# Design review: an antibody Fv against HigA

A helical glutamate stood out in this site on the bacterial addiction module antidote protein HigA. In the starting model, two antibody arginines and a phenylalanine converged on it, while a basic loop and a hydrophobic patch lay nearby.

Target sequence: MKMKTRTRKPTSVGEMLNEEFLIPLKLTQKVFADHLGVDVKTINRLINGRTSVTATLALKIASALGTTPEFWMNLQIATDLWELQNTKIKLPGQISA

Starting Fv: VH: EVQLVESGGGLVQPGGSLRLSCAASGYTIDDSTMNWVRQAPGKGLEWVGMILVEYDYSRYNQKFKDRFTISVDKSKNTLYLQMNSLRAEDTAVYYCARDSPERFKRYFAYWGQGTLVTVSS VL: DIQMTQSPSSLSASVGDRVTITCRASKTISNNLAWYQQKPGKAPKLLIYSTSSLQSGVPSRFSGSGSGTDFTLTISSLQPEDFATYYCQQYYPSPWTFGQGTKVEIK

A model of the two together, with the target as the first chain:
Amino acid sequence: MKMKTRTRKPTSVGEMLNEEFLIPLKLTQKVFADHLGVDVKTINRLINGRTSVTATLALKIASALGTTPEFWMNLQIATDLWELQNTKIKLPGQISA
Amino acid sequence: EVQLVESGGGLVQPGGSLRLSCAASGYTIDDSTMNWVRQAPGKGLEWVGMILVEYDYSRYNQKFKDRFTISVDKSKNTLYLQMNSLRAEDTAVYYCARDSPERFKRYFAYWGQGTLVTVSS
Amino acid sequence: DIQMTQSPSSLSASVGDRVTITCRASKTISNNLAWYQQKPGKAPKLLIYSTSSLQSGVPSRFSGSGSGTDFTLTISSLQPEDFATYYCQQYYPSPWTFGQGTKVEIK
């Protein structure tokens, strides 16, 4: 599987959640967390990029905001792979078919 | 240079459907947010909706009650607006627009020429 | 929805005049305001974004000011090519909304 090469850092889950949803919908982190039935610190850490979105949290966010859960998981995948592209990680060679 | 060219407008009866196209050139729409904005004859501008093309996520002005759908064909570098259950008040020039290079700032630096949709018996 | 109200609805002015158009938001939009110029039969053209930032290629006689709910577009010395309708637009909460327009006519 070849990694997608990006010229700039992709939008994170936290940036997307805060800037495209919470702010335009006039929702605070606390009101949103209460609606999801999660601790506000969970939402705060996600928005500040301190934690990754889990599949369970992605399902809850998707249900609340009318997106697919894949929308959130794919953002996380893109961010994680971007961070690795900018490291000197040693990659194994392809196994011969 | 960035160019946006709308097409597909025309005369349609109430209750009908129409698909508008917006062909982009001078850039690849894959990483952009694309918008539809309309203007009824002699009236002001009204935002219809947008698509985050990279993420295949669309948002609409609630006014359209799921009658309109925005989509993209990346291989043709083309934005679409599918309009169903058309009404007389949908008569307008429809513009496609590319928003700001600043993330999350929805001001529109590039516009197409517009395509006229007339909904009339 | 944020309502954007422009004043005046129309005005007539002579070449060389200083022209001022105002735009009021029904709630604060911080500095998330753009101005557009539209000539008959043409698409809108972005003049100003972020309240006061001049878009590339726009003449320096155009300027914007304001904050919060009250915003102003100024044309310091009106030129014949400035005959157009001008729109403000907020881009803070969704849906993004436009003012009703101000038609500028040259005497």

All structures and outcomes were computed rather than measured, with each effect judged by comparing predicted interfaces. Numbering is sequential along each chain. Every round mutated the incumbent, the best design up to that point.

## The heavy-chain loops and the light-chain rim

Round 1 changed heavy-chain R to I at position 59 and F to R at position 104. The predicted verdict was greatly reduced binding. Heavy-chain R59 had hydrogen-bonded to the backbone of target E20, and F104, in CDR-H3, had rested against target T11, E15, E19 and E20. Arginine might seem suited to those glutamates, but the variant could not be placed reliably, leaving its contacts unknown.

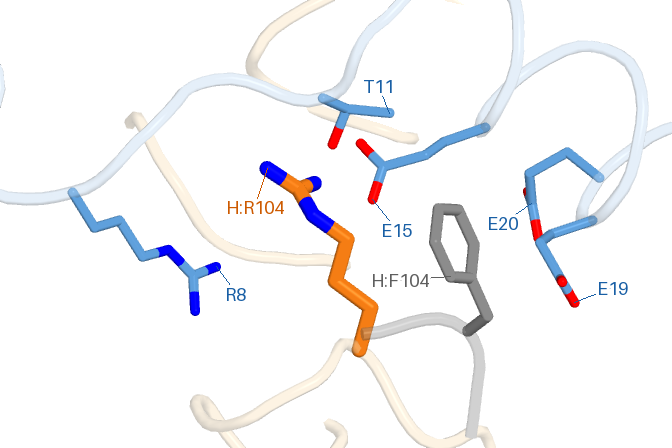
Heavy-chain F to R at position 104, overlaid on the earlier pose, with the old side chain gray, the new one orange and target T11, E15, E19 and E20 blue. These views use one predicted model apiece and draw its polar contacts as dashes; the text counts only contacts that most of the models share.

Round 2 paired heavy-chain F to S at position 104 with light-chain P to A at position 93. With these in place, modelled engagement was worse than the incumbent's. No dependable pose emerged. Both mutations removed nonpolar surface, plausibly costing the phenyl ring's packing and the proline's contact with target K26.

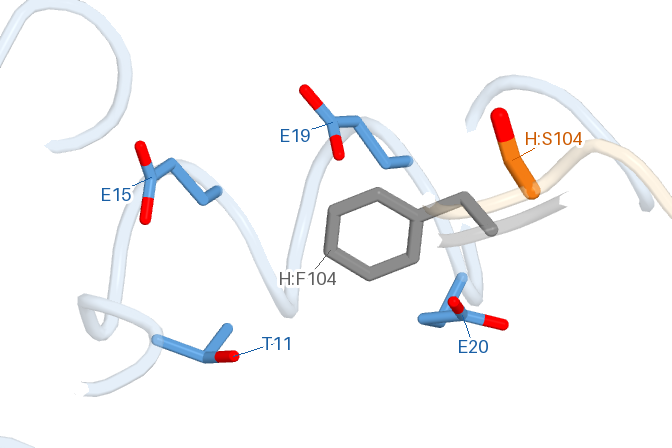
Heavy-chain F to S at position 104, beside target T11, E15, E19 and E20.

Round 3 changed heavy-chain P to L at position 101, R to P at 103 and R to K at 106. The predicted interaction became far weaker, with no settled placement. Heavy-chain R103 had hydrogen-bonded to target T11 and the K9 backbone, while heavy-chain R106 had formed a salt bridge with target E20. Proline cannot donate hydrogen bonds, which may explain part of the loss.

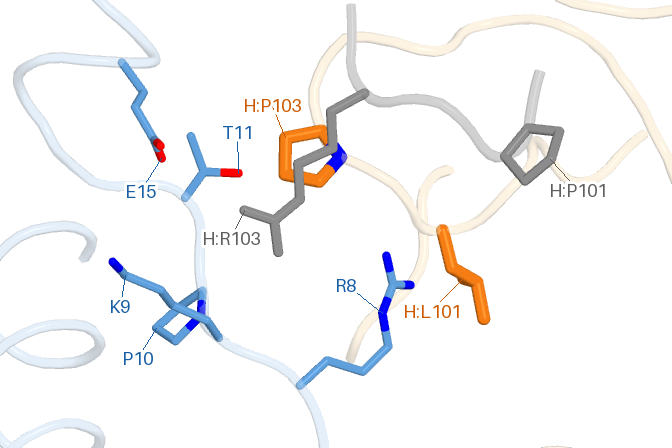
Heavy-chain R to P at position 103 and P to L at 101, near target R8 through T11.

Round 4 introduced heavy-chain L to P at position 52 and light-chain P to R at position 93. Computed binding was judged far worse, and the pose was uncertain. The original residues had touched target M16 and K26, respectively. Proline may have distorted CDR-H2, and arginine may have repelled the target lysine.

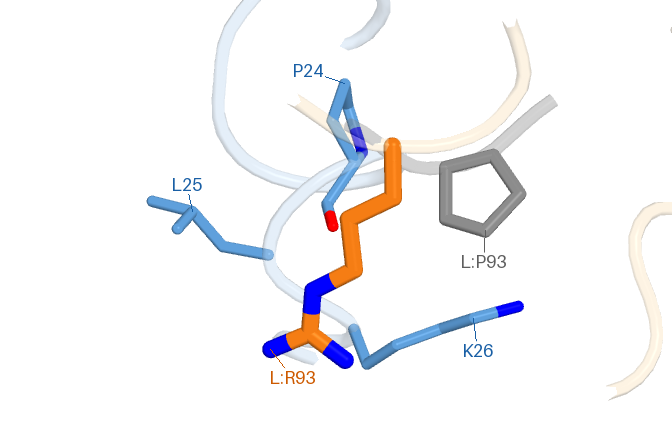
Light-chain P to R at position 93, near target P24, L25 and K26.

Round 5 changed heavy-chain L to Y at position 52, Y to K at 57 and F to L at 104. The predicted hold was far looser than the incumbent's. Heavy-chain Y57 had lain against target F21, T67 and F71, a largely nonpolar patch that probably suited lysine poorly. No trustworthy pose was available to confirm this.

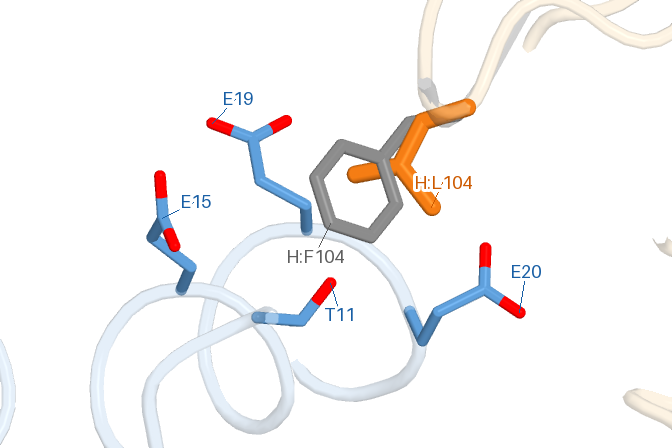
Heavy-chain F to L at position 104, overlaid on the earlier pose beside target T11, E15, E19 and E20.

## The basic loop and the adjoining helix

Round 6 combined heavy-chain L to M at position 52 and E to D at 54 with light-chain T to A at position 51. The variant was predicted to bind far more strongly and became the incumbent.

Heavy-chain M52 reached target E20 as well as M16, and the shorter D54 kept the salt bridges to target K4 and R6. Light-chain position 51 made no persistent contact before or after. Heavy-chain D31 gained a salt bridge to target R8, and heavy-chain Y55 traded packing on target F71 for T11, while contacts with target T67 and K26 lapsed. Flexible methionine and a shorter acid may have seated the Fv better against the basic loop, though no mutation was isolated.

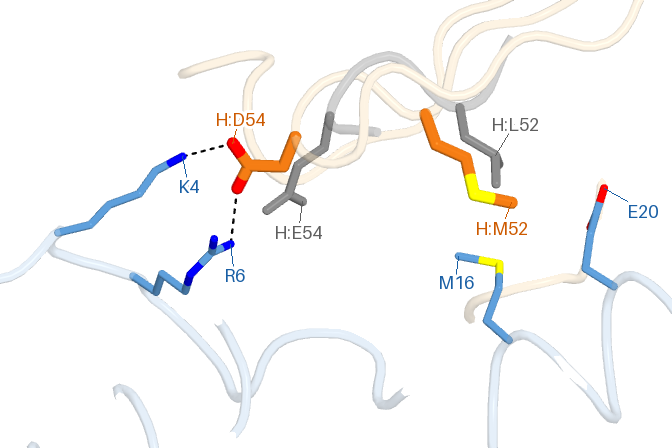
Heavy-chain L to M at position 52 and E to D at 54, with target K4, R6, M16 and E20.

Round 7 changed heavy-chain R to K at position 103 and F to V at 104. The computed verdict was sharply reduced binding, without a reliable pose. Lysine kept the charge but perhaps not arginine's hydrogen bonds to target K9 and T11, and valine offered the helix less surface.

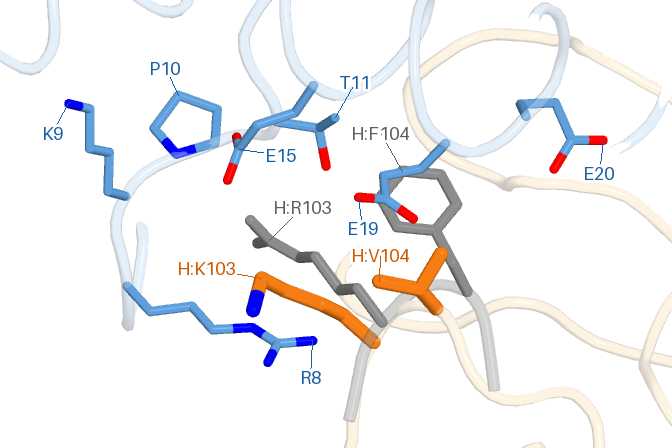
Heavy-chain R to K at position 103 and F to V at 104, overlaid on the earlier pose near target K9, T11, E19 and E20.

Round 8 paired heavy-chain F to I at position 104 with light-chain Y to H at position 92. With both present, predicted engagement was far worse. Isoleucine kept the helix contacts but lost target T11. Histidine replaced a glancing contact with packing on target E19 and P24 and a hydrogen bond to the E19 backbone. Those gains apparently could not offset losses that included the salt bridge from heavy-chain D31 to target R8.

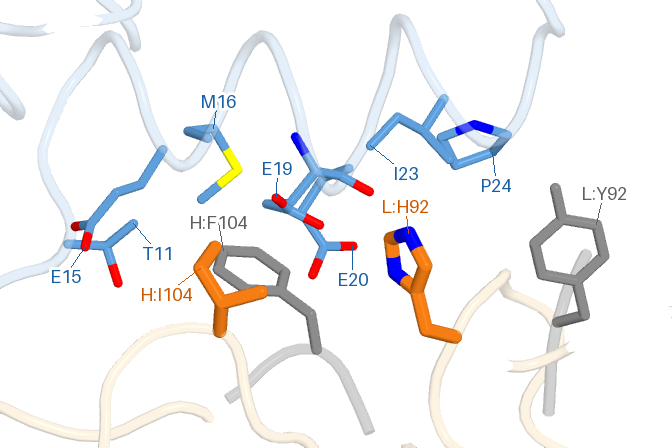
Heavy-chain F to I at position 104 and light-chain Y to H at 92, with target T11, E19, E20 and P24.

Round 9 changed heavy-chain Y to H at position 55 and F to D at 104. Relative to the incumbent, the modelled interaction was weaker. Histidine retained target L75 but lost tyrosine's hydrogen bonds to target T11. The pose shifted, with aspartate leaving the acidic helix for salt bridges to target R6 and R8, plausibly following charge.

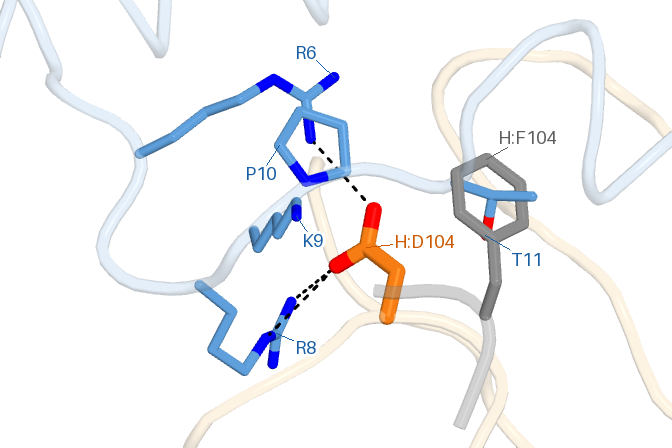
Heavy-chain F to D at position 104, with the old binder overlaid on the new pose near target R6, R8, K9 and P10.

## CDR-H2, CDR-H1 and their neighbours

Round 10 changed heavy-chain Y to W at position 57 and R to I at 59. Predicted binding was judged far worse, and no clear pose formed. Isoleucine could not reproduce arginine's salt bridge and hydrogen bond to target E20, and tryptophan may have fitted poorly where tyrosine had met target E20, F21 and F71.

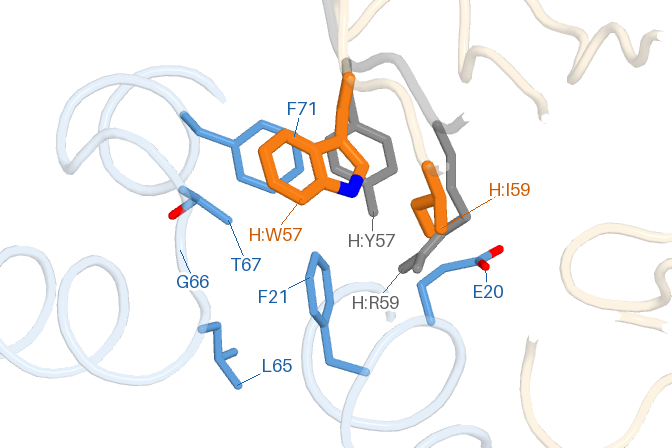
Heavy-chain Y to W at position 57 and R to I at 59, near target E20, F21 and F71.

Round 11 changed heavy-chain D to E at position 31 and R to S at 103. The expected hold was looser. Glutamate exchanged the salt bridge to target R8 for hydrogen bonds to T7 and the R8 backbone, while serine only grazed target T11. Arginine's packing and hydrogen bonds may have been worth its uncomfortable proximity to the positive target R8.

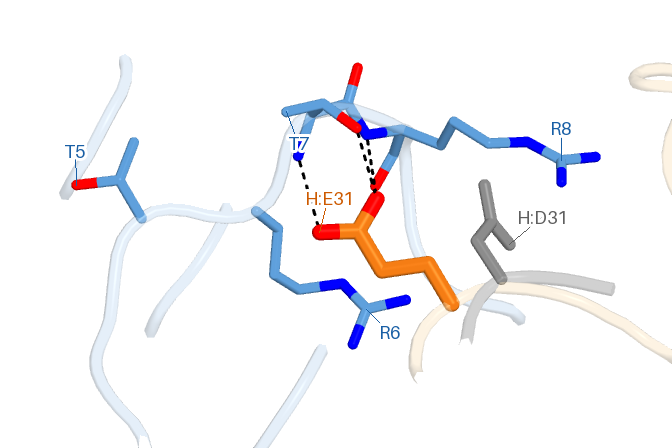
Heavy-chain D to E at position 31, beside target T5 through R8.

Round 12 changed heavy-chain M to L at position 52, D to E at 54 and Y to L at 57. The variant was predicted to bind far less strongly. Heavy-chain L52 kept methionine's partners, but E54 lost target K4, and L57 retained only target F21. The salt bridges from heavy-chain D31 and R59 also disappeared.

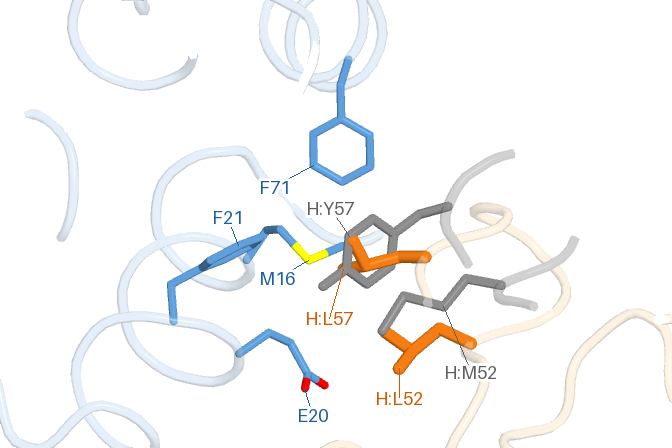
Heavy-chain Y to L at position 57 and M to L at 52, with target M16, E20, F21 and F71.

Round 13 combined heavy-chain M to L at position 52, Y to L at 57 and P to D at 101. The predicted verdict was greatly reduced binding. Position 101 kept its backbone hydrogen bond to target R8, but heavy-chain L57 missed target F71, and the D31 and R59 bridges again broke. This cast suspicion on the shared leucines without separating them.

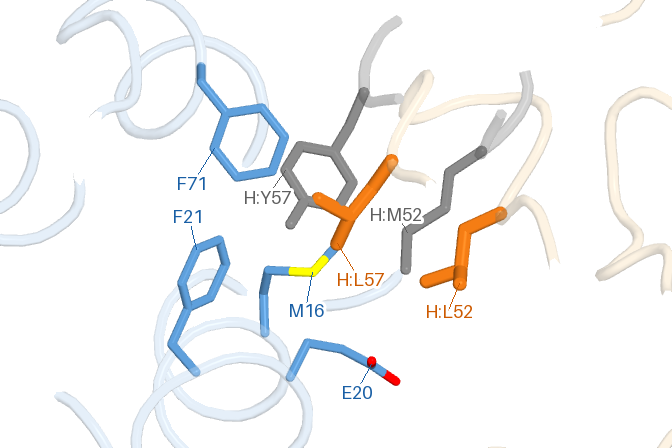
Heavy-chain Y to L at position 57 and M to L at 52, near target M16, E20, F21 and F71.

Round 14 changed heavy-chain M to N at position 52, D to W at 54 and Y to F at 55. Modelled engagement was far worse than the incumbent's, with placement unresolved. Likely costs were the nonpolar contact with target M16, the charge facing K4 and R6, and the hydroxyl available to T11.

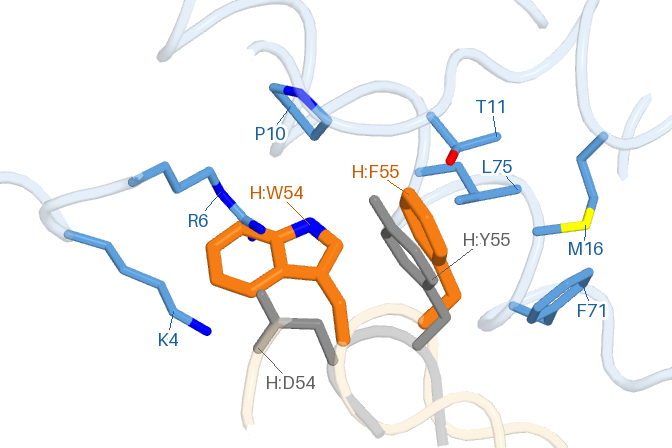
Heavy-chain Y to F at position 55 and D to W at 54, overlaid on the earlier pose near target K4, R6, T11 and L75.

## CDR-L3 and the base of CDR-H3

Round 15 changed light-chain Y to L at position 92 and W to L at 96. The predicted interaction was stronger, and both mutations were carried forward. Light-chain L92 brushed target I23 and P24 where tyrosine had brushed I23 and K26, and neither residue at 96 made lasting contact. The contacts did not explain the gain.

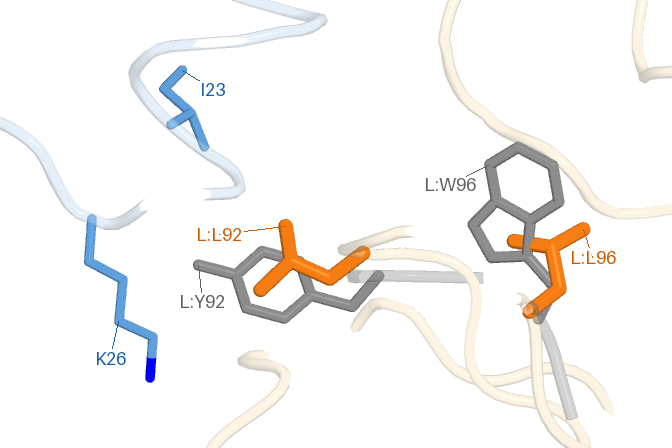
Light-chain Y to L at position 92 and W to L at 96, with target I23 and K26.

Round 16 paired heavy-chain D to S at position 99 with light-chain S to P at position 94. Computed binding was judged better, making this the incumbent. Proline added packing against target P24 and may have stiffened CDR-L3, although heavy-chain M52 lost target E20. Heavy-chain position 99 had no stable target contact either way, but could have contributed indirectly.

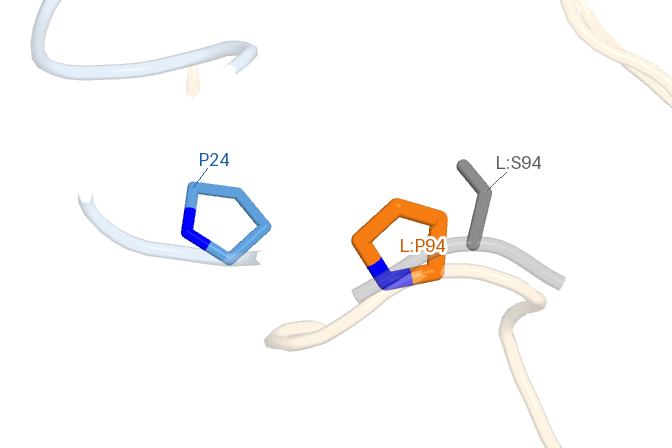
Light-chain S to P at position 94, beside target P24.

## The whole interface

The round 16 design was best overall, with predicted binding far better than the start's. It carried the mutations from rounds 6, 15 and 16.

Final Fv: VH: EVQLVESGGGLVQPGGSLRLSCAASGYTIDDSTMNWVRQAPGKGLEWVGMIMVDYDYSRYNQKFKDRFTISVDKSKNTLYLQMNSLRAEDTAVYYCARSSPERFKRYFAYWGQGTLVTVSS VL: DIQMTQSPSSLSASVGDRVTITCRASKTISNNLAWYQQKPGKAPKLLIYSASSLQSGVPSRFSGSGSGTDFTLTISSLQPEDFATYYCQQYLPPPLTFGQGTKVEIK

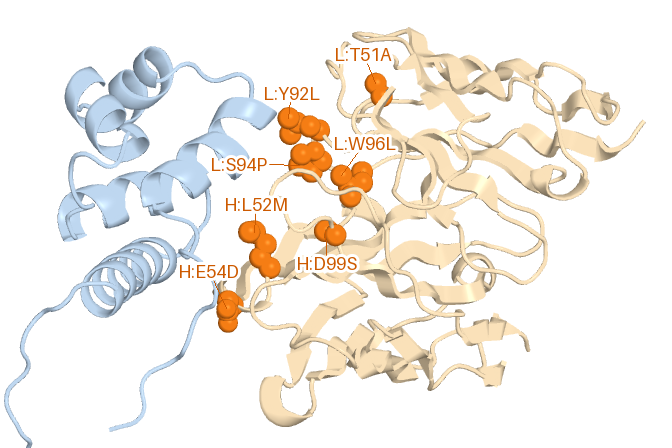
The final complex, with the target pale blue, the binder pale orange and side chains that differ from the start as orange spheres.

The predictions favored heavy-chain aspartates at 30, 31 and 54 facing target K4, R6 and R8, and heavy-chain arginines at 59 and 106 pairing with target E20. Heavy-chain Y55 and R103 supplied hydrogen bonds around target T11. Packing came from flexible heavy-chain M52 on target M16, aromatic heavy-chain Y57 on target F21 and F71, and heavy-chain F104 spanning target T11 and the helix. Nonpolar light-chain residues at 92 through 94 gathered around target P24.

The predictions disfavored every variant that replaced heavy-chain Y55, Y57, R59, R103 or F104, even conservatively. Because mutations always came in groups, those preferences remained inferences. On this evidence, the trade to avoid was giving up aromatic packing or established salt bridges for new polar contacts elsewhere.